The site on this MerR-family transcriptional regulator from Actinomycetes posed a mixed chemical problem. A tryptophan and other nonpolar side chains lay among several arginines and a few acidic residues, so a binder had to cover greasy surface while also accommodating charges of both signs. All structures here were computed rather than measured, as was every verdict on whether a mutation strengthened, weakened or maintained binding.

Target sequence: MDYLTISSVAKQTGLSPDTLRWYEREGVLPPTQRTSSGQRVYDEKTIKLVTLVARLRRTGMPVAQTRKFLNLFAEGAASHGQRMALLEEHKQRVQNQIDQLQDDLGAIQAKIDHYAELIEQGLDCNNQLIIDETILEQQRKLS

Starting minibinder, 65 residues: GDDDGGEDEAASLFHIGFRVFLARERAAAGIDDDDDDDFFYDRMHDEFRRIAAEDPDEFMSYVRQ

Co-folded model of the target and the binder:
Amino acid sequence: MDYLTISSVAKQTGLSPDTLRWYEREGVLPPTQRTSSGQRVYDEKTIKLVTLVARLRRTGMPVAQTRKFLNLFAEGAASHGQRMALLEEHKQRVQNQIDQLQDDLGAIQAKIDHYAELIEQGLDCNNQLIIDETILEQQRKLS
Amino acid sequence: GDDDGGEDEAASLFHIGFRVFLARERAAAGIDDDDDDDFFYDRMHDEFRRIAAEDPDEFMSYVRQ
Repeated sequence: MDYLTISSVAKQTGLSPDTLRWYEREGVLPPTQRTSSGQRVYDEKTIKLVTLVARLRRTGMPVAQTRKFLNLFAEGAASHGQRMALLEEHKQRVQNQIDQLQDDLGAIQAKIDHYAELIEQGLDCNNQLIIDETILEQQRKLS
Repeated sequence: GDDDGGEDEAASLFHIGFRVFLARERAAAGIDDDDDDDFFYDRMHDEFRRIAAEDPDEFMSYVRQ
């Protein structure tokens, strides 16, 4: 059975070692196995669970809800529906965030297109032709 | 997403204070972050939980920046 150290798991998951230690102490992760010197080591099953928890946390699932999801694992198959329902609820929150970001990106693109048109036509912000050659030259600079 | 939910560990007073406490205890013990020990971390967590339960004024001294 392959074991990873806390620093290796931290690198794989994007969490810090102290976040992993904190999560264990707060019941967001199950207790991990320890070496004889007391260092945390992670088996494959635990690494998969840490990876899932990292994804849920990174996408904004609150700690209390993440702990609730983890606690349902102790119920085995009986909690599959509850776990699915929690993930469905979280998925919807993430989708709403994606939709908002997509709307914002569209607005940013529209502004870029507007400036590209003004520059192409040599117009100021009032759609008036720019006569000053210094301003026209400067308008086309991207830095 | 904002991760400032009511029980998010980043926002809890205990977590805020513990990070300060742990950093100070590591400095006092001569431990830098690369040499940190899981045993030391666990002992400091247990100690800070005791402080939070038994000495609210000391606890809040770590929470206040």

In the starting model, F14, H15 and F18 of the binder's first helix lay against the target's W22. Its second helix set Y41 and H45 beside the target's D18, R21, W22 and R25, while its D38, D42 and D46 formed salt bridges with target arginines. Each design was made from the baseline, the best design up to that point, and compared with it.

The first design, F14→L, was predicted to boost binding. Both side chains packed against the target's W22 from the first helix, but with leucine in place, the binder's Y41 gained packing with target W22 and R25 and a hydrogen bond to the backbone of target D18. The smaller residue may have let the second helix settle more closely. L14 entered the baseline.

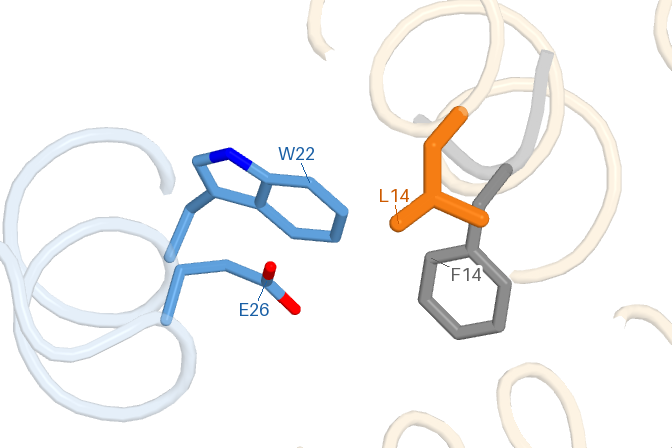
F14→L beside target W22 and E26, with the old side chain gray, the new one orange and target residues blue. The close-ups each come from a single predicted structure, whose polar contacts are dashed; only those that persist from model to model count as bonds in the text.

With R26→H and H45→N together, the complex was predicted to be severely destabilized. The binder's R26, in the first helix, had formed a salt bridge with target D18, despite lying near the like-charged R21. Its H45, in the second, had packed on target W22 and R25 and hydrogen-bonded to R25 and E26. The variant could not be placed reliably on the target. Histidine is shorter than arginine and mostly neutral, and asparagine has no ring to pack with, so either mutation could have been responsible.

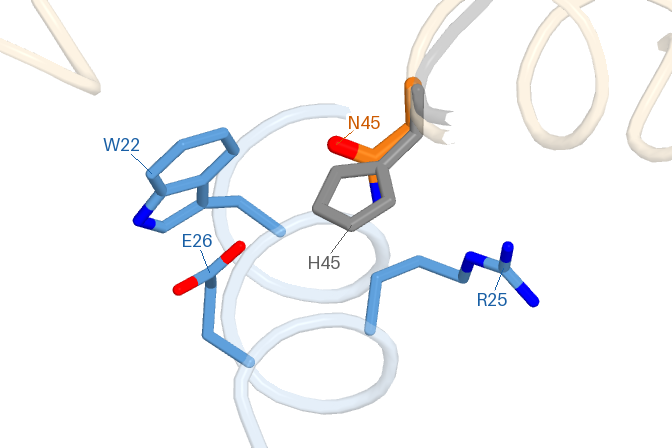
H45→N laid onto the earlier design's pose, with target W22, R25 and E26.

The pair F18→M and Y41→T was computed to be highly unfavorable, and no trustworthy binding mode emerged. The binder's F18 had rested on target W22, while its Y41 had spanned target D18, R21, W22 and R25 and hydrogen-bonded to the backbone of D18 and W22. Short, branched threonine probably could not cover that stretch, though the loss of the ring at position 18 may also have mattered.

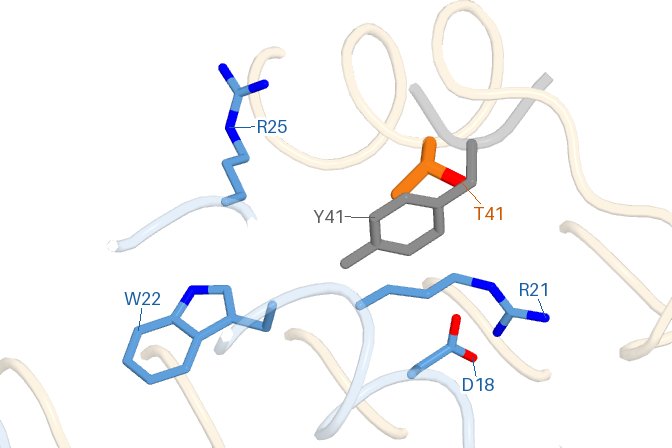
Y41→T with target D18, R21, W22 and R25.

Y41→R with R49→K was predicted to diminish binding sharply. The binder's position in the complex became uncertain, so only the old contacts offered clues. An arginine replacing Y41 would have brought positive charge between the target's R21 and R25. Lysine could in principle have kept the salt bridge from binder R49 to target E26, which made position 41 the likelier cause, although the two were not separated.

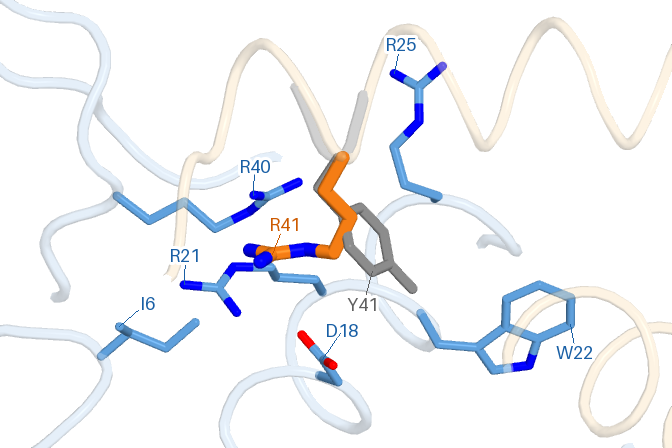
Y41→R laid onto the earlier design's pose, with target D18, R21, W22, R25 and R40.

When A11→F was combined with L14→F, the modelled interface deteriorated. The binder's A11 had only grazed target W22, whereas F11 reached target W22, Y23, E26, V28 and V63. However, the restored F14 made only glancing contact with W22 and E26, and the binder's F18 and H45 both lost their packing on the tryptophan. Two bulky rings one helical turn apart may have crowded that face. The baseline kept A11 and L14.

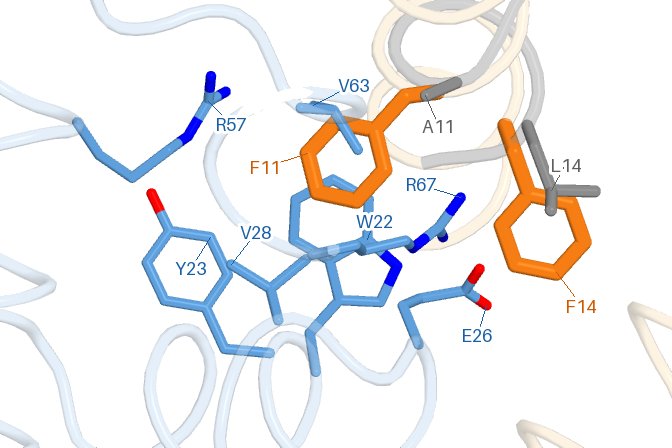
A11→F and L14→F with target W22, Y23, E26, V28 and V63.

F18→E with D46→E was predicted to be very harmful, leaving the binding geometry unresolved. The first mutation replaced a ring lying on target W22 with a carboxylate, which is costly to shield from water. The second kept the charge that had paired with target R25 but lengthened the side chain. The first looked the more disruptive on chemical grounds alone.

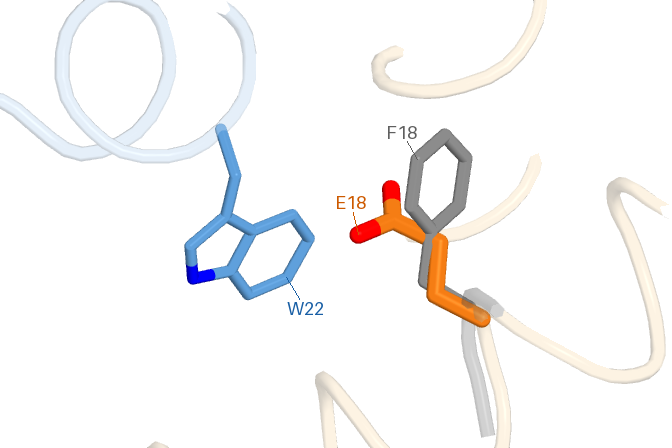
F18→E laid onto the earlier design's pose, with target W22.

R26→Y alone was computed to be unfavorable. The salt bridge to target D18 disappeared, and the tyrosine found no lasting partner. The binder's Y41 also lost its packing on target D18 and W22 and its hydrogen bond to the D18 backbone. New contacts, from binder D8 to target R57, binder H15 to target D18 and binder F39 to target S37, evidently did not compensate. The arginine seemed to help hold this edge of the interface in register.

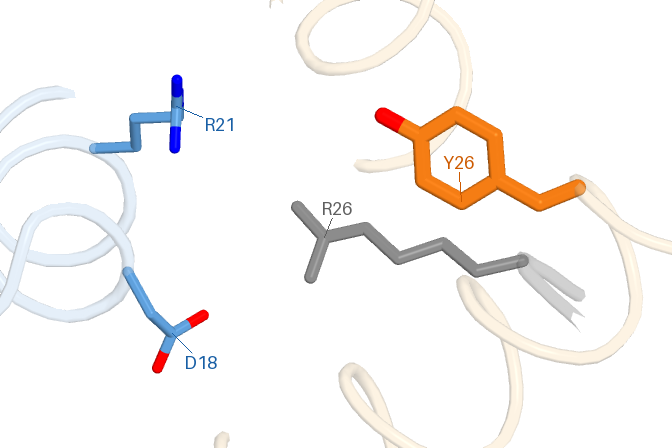
R26→Y with target D18 and R21.

The next design, L14→M with D46→N, was predicted to destabilize the complex. Methionine still packed against target W22. Asparagine, however, offered target R25 a hydrogen bond where aspartate had made a salt bridge, and the binder's Y41 slipped off that same arginine. Losing the negative charge was a plausible cause, but a cost from the more flexible methionine could not be excluded.

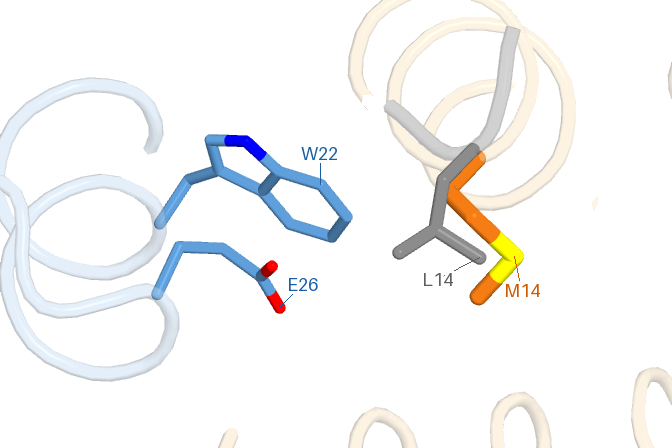
L14→M with target W22 and E26.

D8→S with D42→E was predicted to cause a large drop in binding. The binder's D8 had packed against target P62 and hydrogen-bonded to the backbone of V63. Its D42 had packed on target R25 and formed salt bridges with R25, R34 and R40. The variant yielded no dependable arrangement to inspect. Serine may have been too short to keep the backbone contact, or glutamate too long to sit among the arginines.

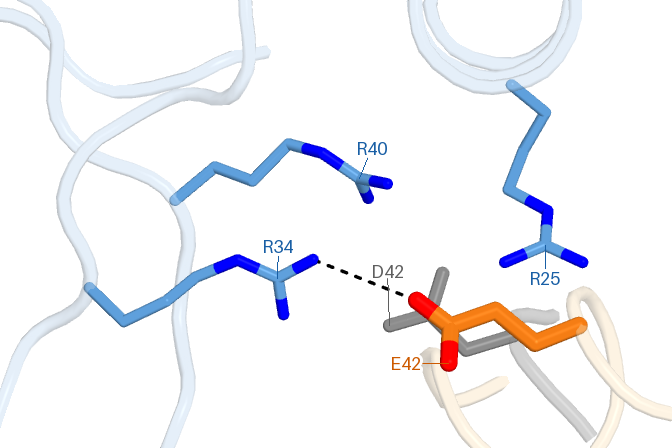
D42→E with target R25, R34 and R40.

L14→F paired with H15→R was computed to be strongly unfavorable, and the model could not settle on how the chains met. Both original residues had lain against target W22. The design reversed the earlier gain from leucine and also put a long, positive side chain near an arginine-rich surface. How much the arginine added to the damage remained unknown.

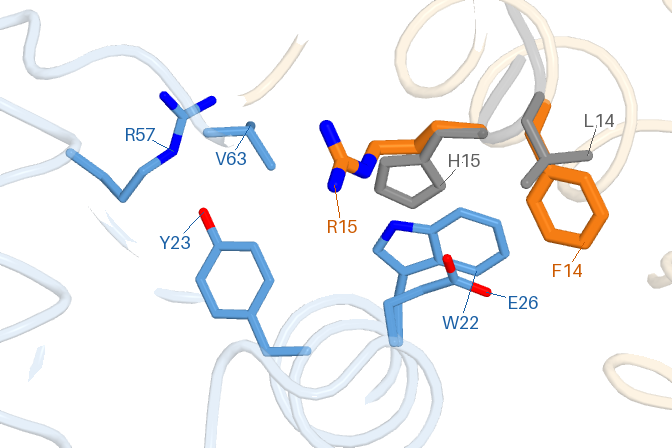
L14→F and H15→R laid onto the earlier design's pose, with target W22, Y23 and E26.

L22→H, in the binder's first helix, was predicted to diminish binding. The leucine had merely brushed target D18, and histidine made no consistent contact, yet the surroundings rearranged. The binder's R26 and Y41 lost their salt bridge and backbone hydrogen bond to D18, while its H15 and R19 engaged that aspartate instead and its D8 paired with target R57. The leucine may therefore have mattered indirectly, by positioning its neighbors.

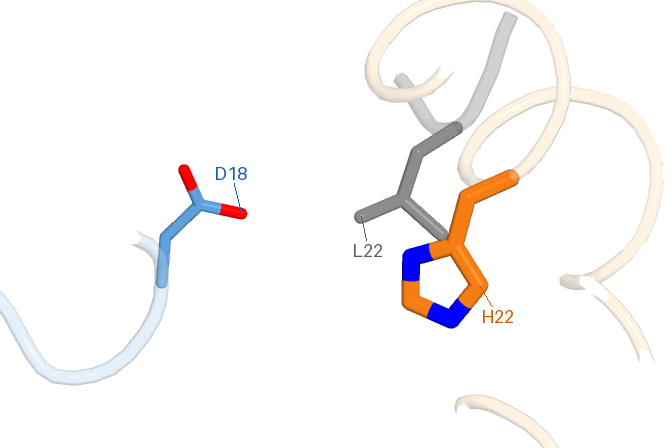
L22→H with target D18.

With A11→F on its own, the modelled interface improved. In place of alanine's faint contact with target W22, the ring packed against target W22, Y23, E26, V28 and V63, and the binder's D4 gained a hydrogen bond to target Q65. This largely nonpolar patch apparently had room for a big hydrophobic side chain. The same mutation had been part of an unfavorable design when position 14 was phenylalanine, which pointed to F14, or the two rings together, as the earlier problem. F11 joined L14 in the baseline.

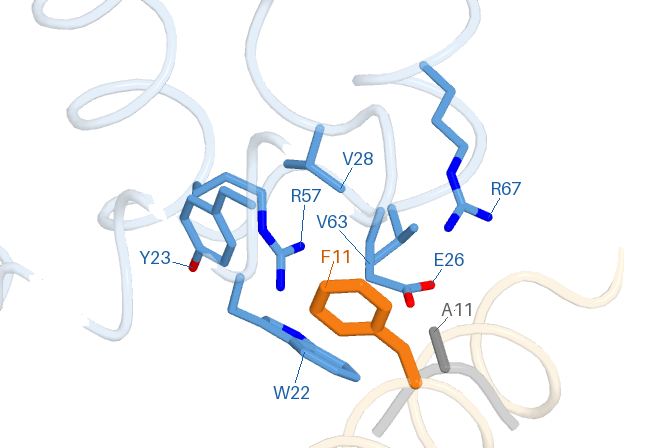
A11→F with target W22, Y23, E26, V28 and V63.

D8→W was predicted to be severely harmful. In this baseline the binder's D8 had formed a salt bridge with target R57, packed on P62 and V63, and hydrogen-bonded to the V63 backbone. Tryptophan kept none of these contacts, and the bond between binder D4 and target Q65 vanished too. The large neutral ring seemed unable to occupy a spot suited to a compact hydrogen-bond acceptor.

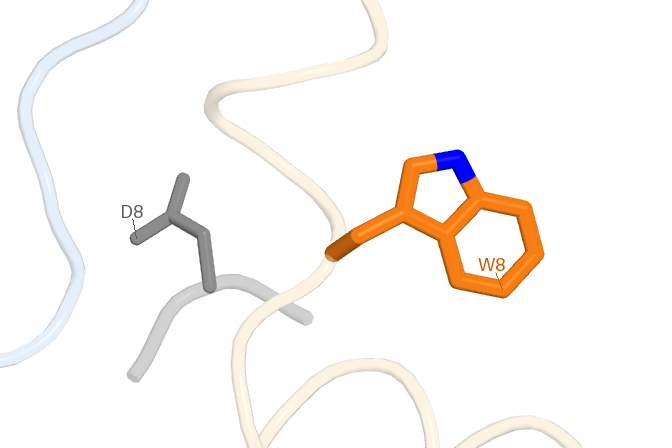
D8→W with the old binder laid onto the new pose and no target residue close enough to be drawn.

F39→V and Y41→F, both in the second helix, were together predicted to stabilize the complex. The binder's F39 had had no regular partner, whereas V39 packed against target G38, where the absence of a side chain allows a close approach. F41 retained the packing on target D18, R21, W22 and R25 while giving up tyrosine's backbone hydrogen bonds. The hydroxyl thus appeared dispensable in this setting, but the gain could not be assigned to either mutation. Both were carried forward.

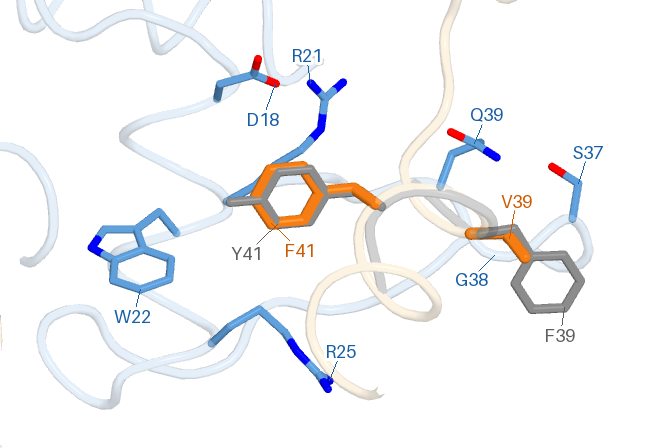
Y41→F and F39→V with target D18, R21, W22, R25 and G38.

On this new baseline, D8→W was computed to be unfavorable, though less drastically than before. Tryptophan did pack on target P62, and the backbone of binder D34 gained a hydrogen bond to target R21. Still, aspartate's packing and backbone bond to target V63 were lost, as was the link from binder D4 to target Q65. Those losses, shared by both tryptophan designs, suggested that D8 anchored the start of the first helix.

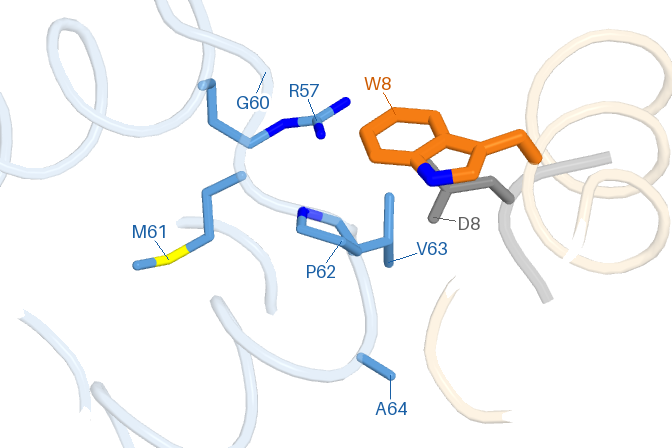
D8→W with target R57, P62, V63 and A64.

The modelled interface deteriorated under F11→E and D37→P. Glutamate formed a salt bridge with target R67 and still touched V63, but it gave up the ring's other packing and lay near the like-charged target E26. Proline, in the binder's loop, removed an acidic group from near target D18 and made no contact itself. The binder's E7 also lost target A64 and R67, and its D38 lost packing on target R21. The forfeited hydrophobic contact probably outweighed any electrostatic benefit, though proline may also have distorted the loop.

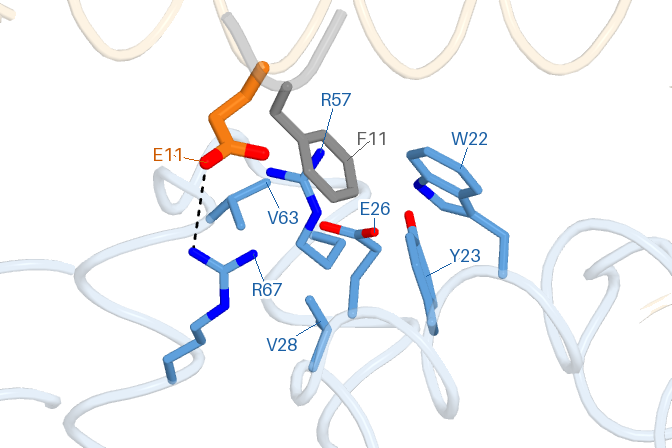
F11→E with target W22, Y23, E26, V28, V63 and R67.

D36→L with D42→E was predicted to diminish binding greatly. In the loop, leucine packed on target Q39, which aspartate had only skimmed along with R21. E42 kept the salt bridges to target R34 and R40 but lost the one to R25, while still packing against it. The binder's D38 lost packing on target R21 and Q39, and its V39 left target G38, although its H15 gained target T19. The longer acid may have displaced the second helix. Both designs containing E42 fared very poorly, but neither tested it alone.

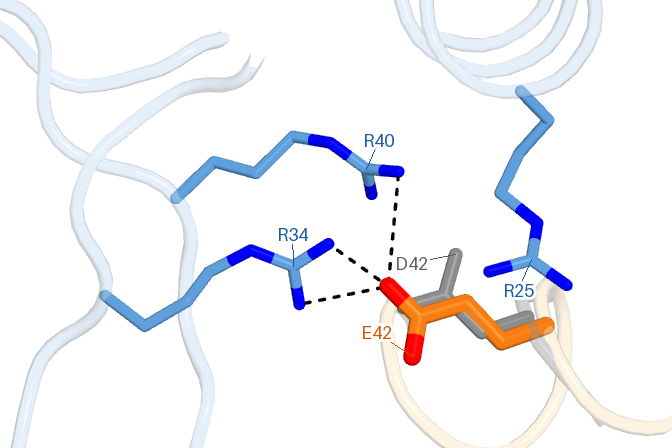
D42→E with target R25, R34 and R40.

The best design overall therefore carried A11→F, F14→L, F39→V and Y41→F. It was predicted to bind far better than the starting minibinder, and its interface was modelled with confidence.

Final sequence: GDDDGGEDEAFSLLHIGFRVFLARERAAAGIDDDDDDDVFFDRMHDEFRRIAAEDPDEFMSYVRQ

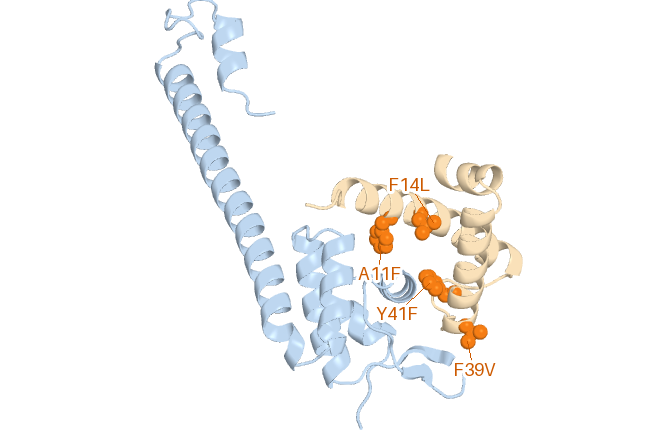
The final complex, with the target pale blue, the binder pale orange and side chains that differ from the start as orange spheres.

Taken together, the predictions favored a hydrophobic center built around the target's W22. On the binder, that meant phenylalanine at 11 to fill the patch extending to target V28 and V63, leucine rather than phenylalanine at 14, and an aromatic ring at 41 across target D18, R21, W22 and R25. The binder's H15, F18 and H45 completed the cover over the tryptophan, and its V39 met target G38, although none of these was tested singly.

Around that center, the predictions favored complementary charges: binder aspartates at 38, 42 and 46 facing the target's R21, R25, R34 and R40, and binder arginines at 26 and 49 facing target D18 and E26. They also favored keeping the binder's D8 against the target's V63 backbone and retaining its L22, despite that residue's minimal direct contact. The clearest things to avoid were tryptophan at 8, histidine at 22 and tyrosine at 26. Paired mutations argued more tentatively against charged residues at 11, 18 or 41, and against lengthening D42 or neutralizing D46.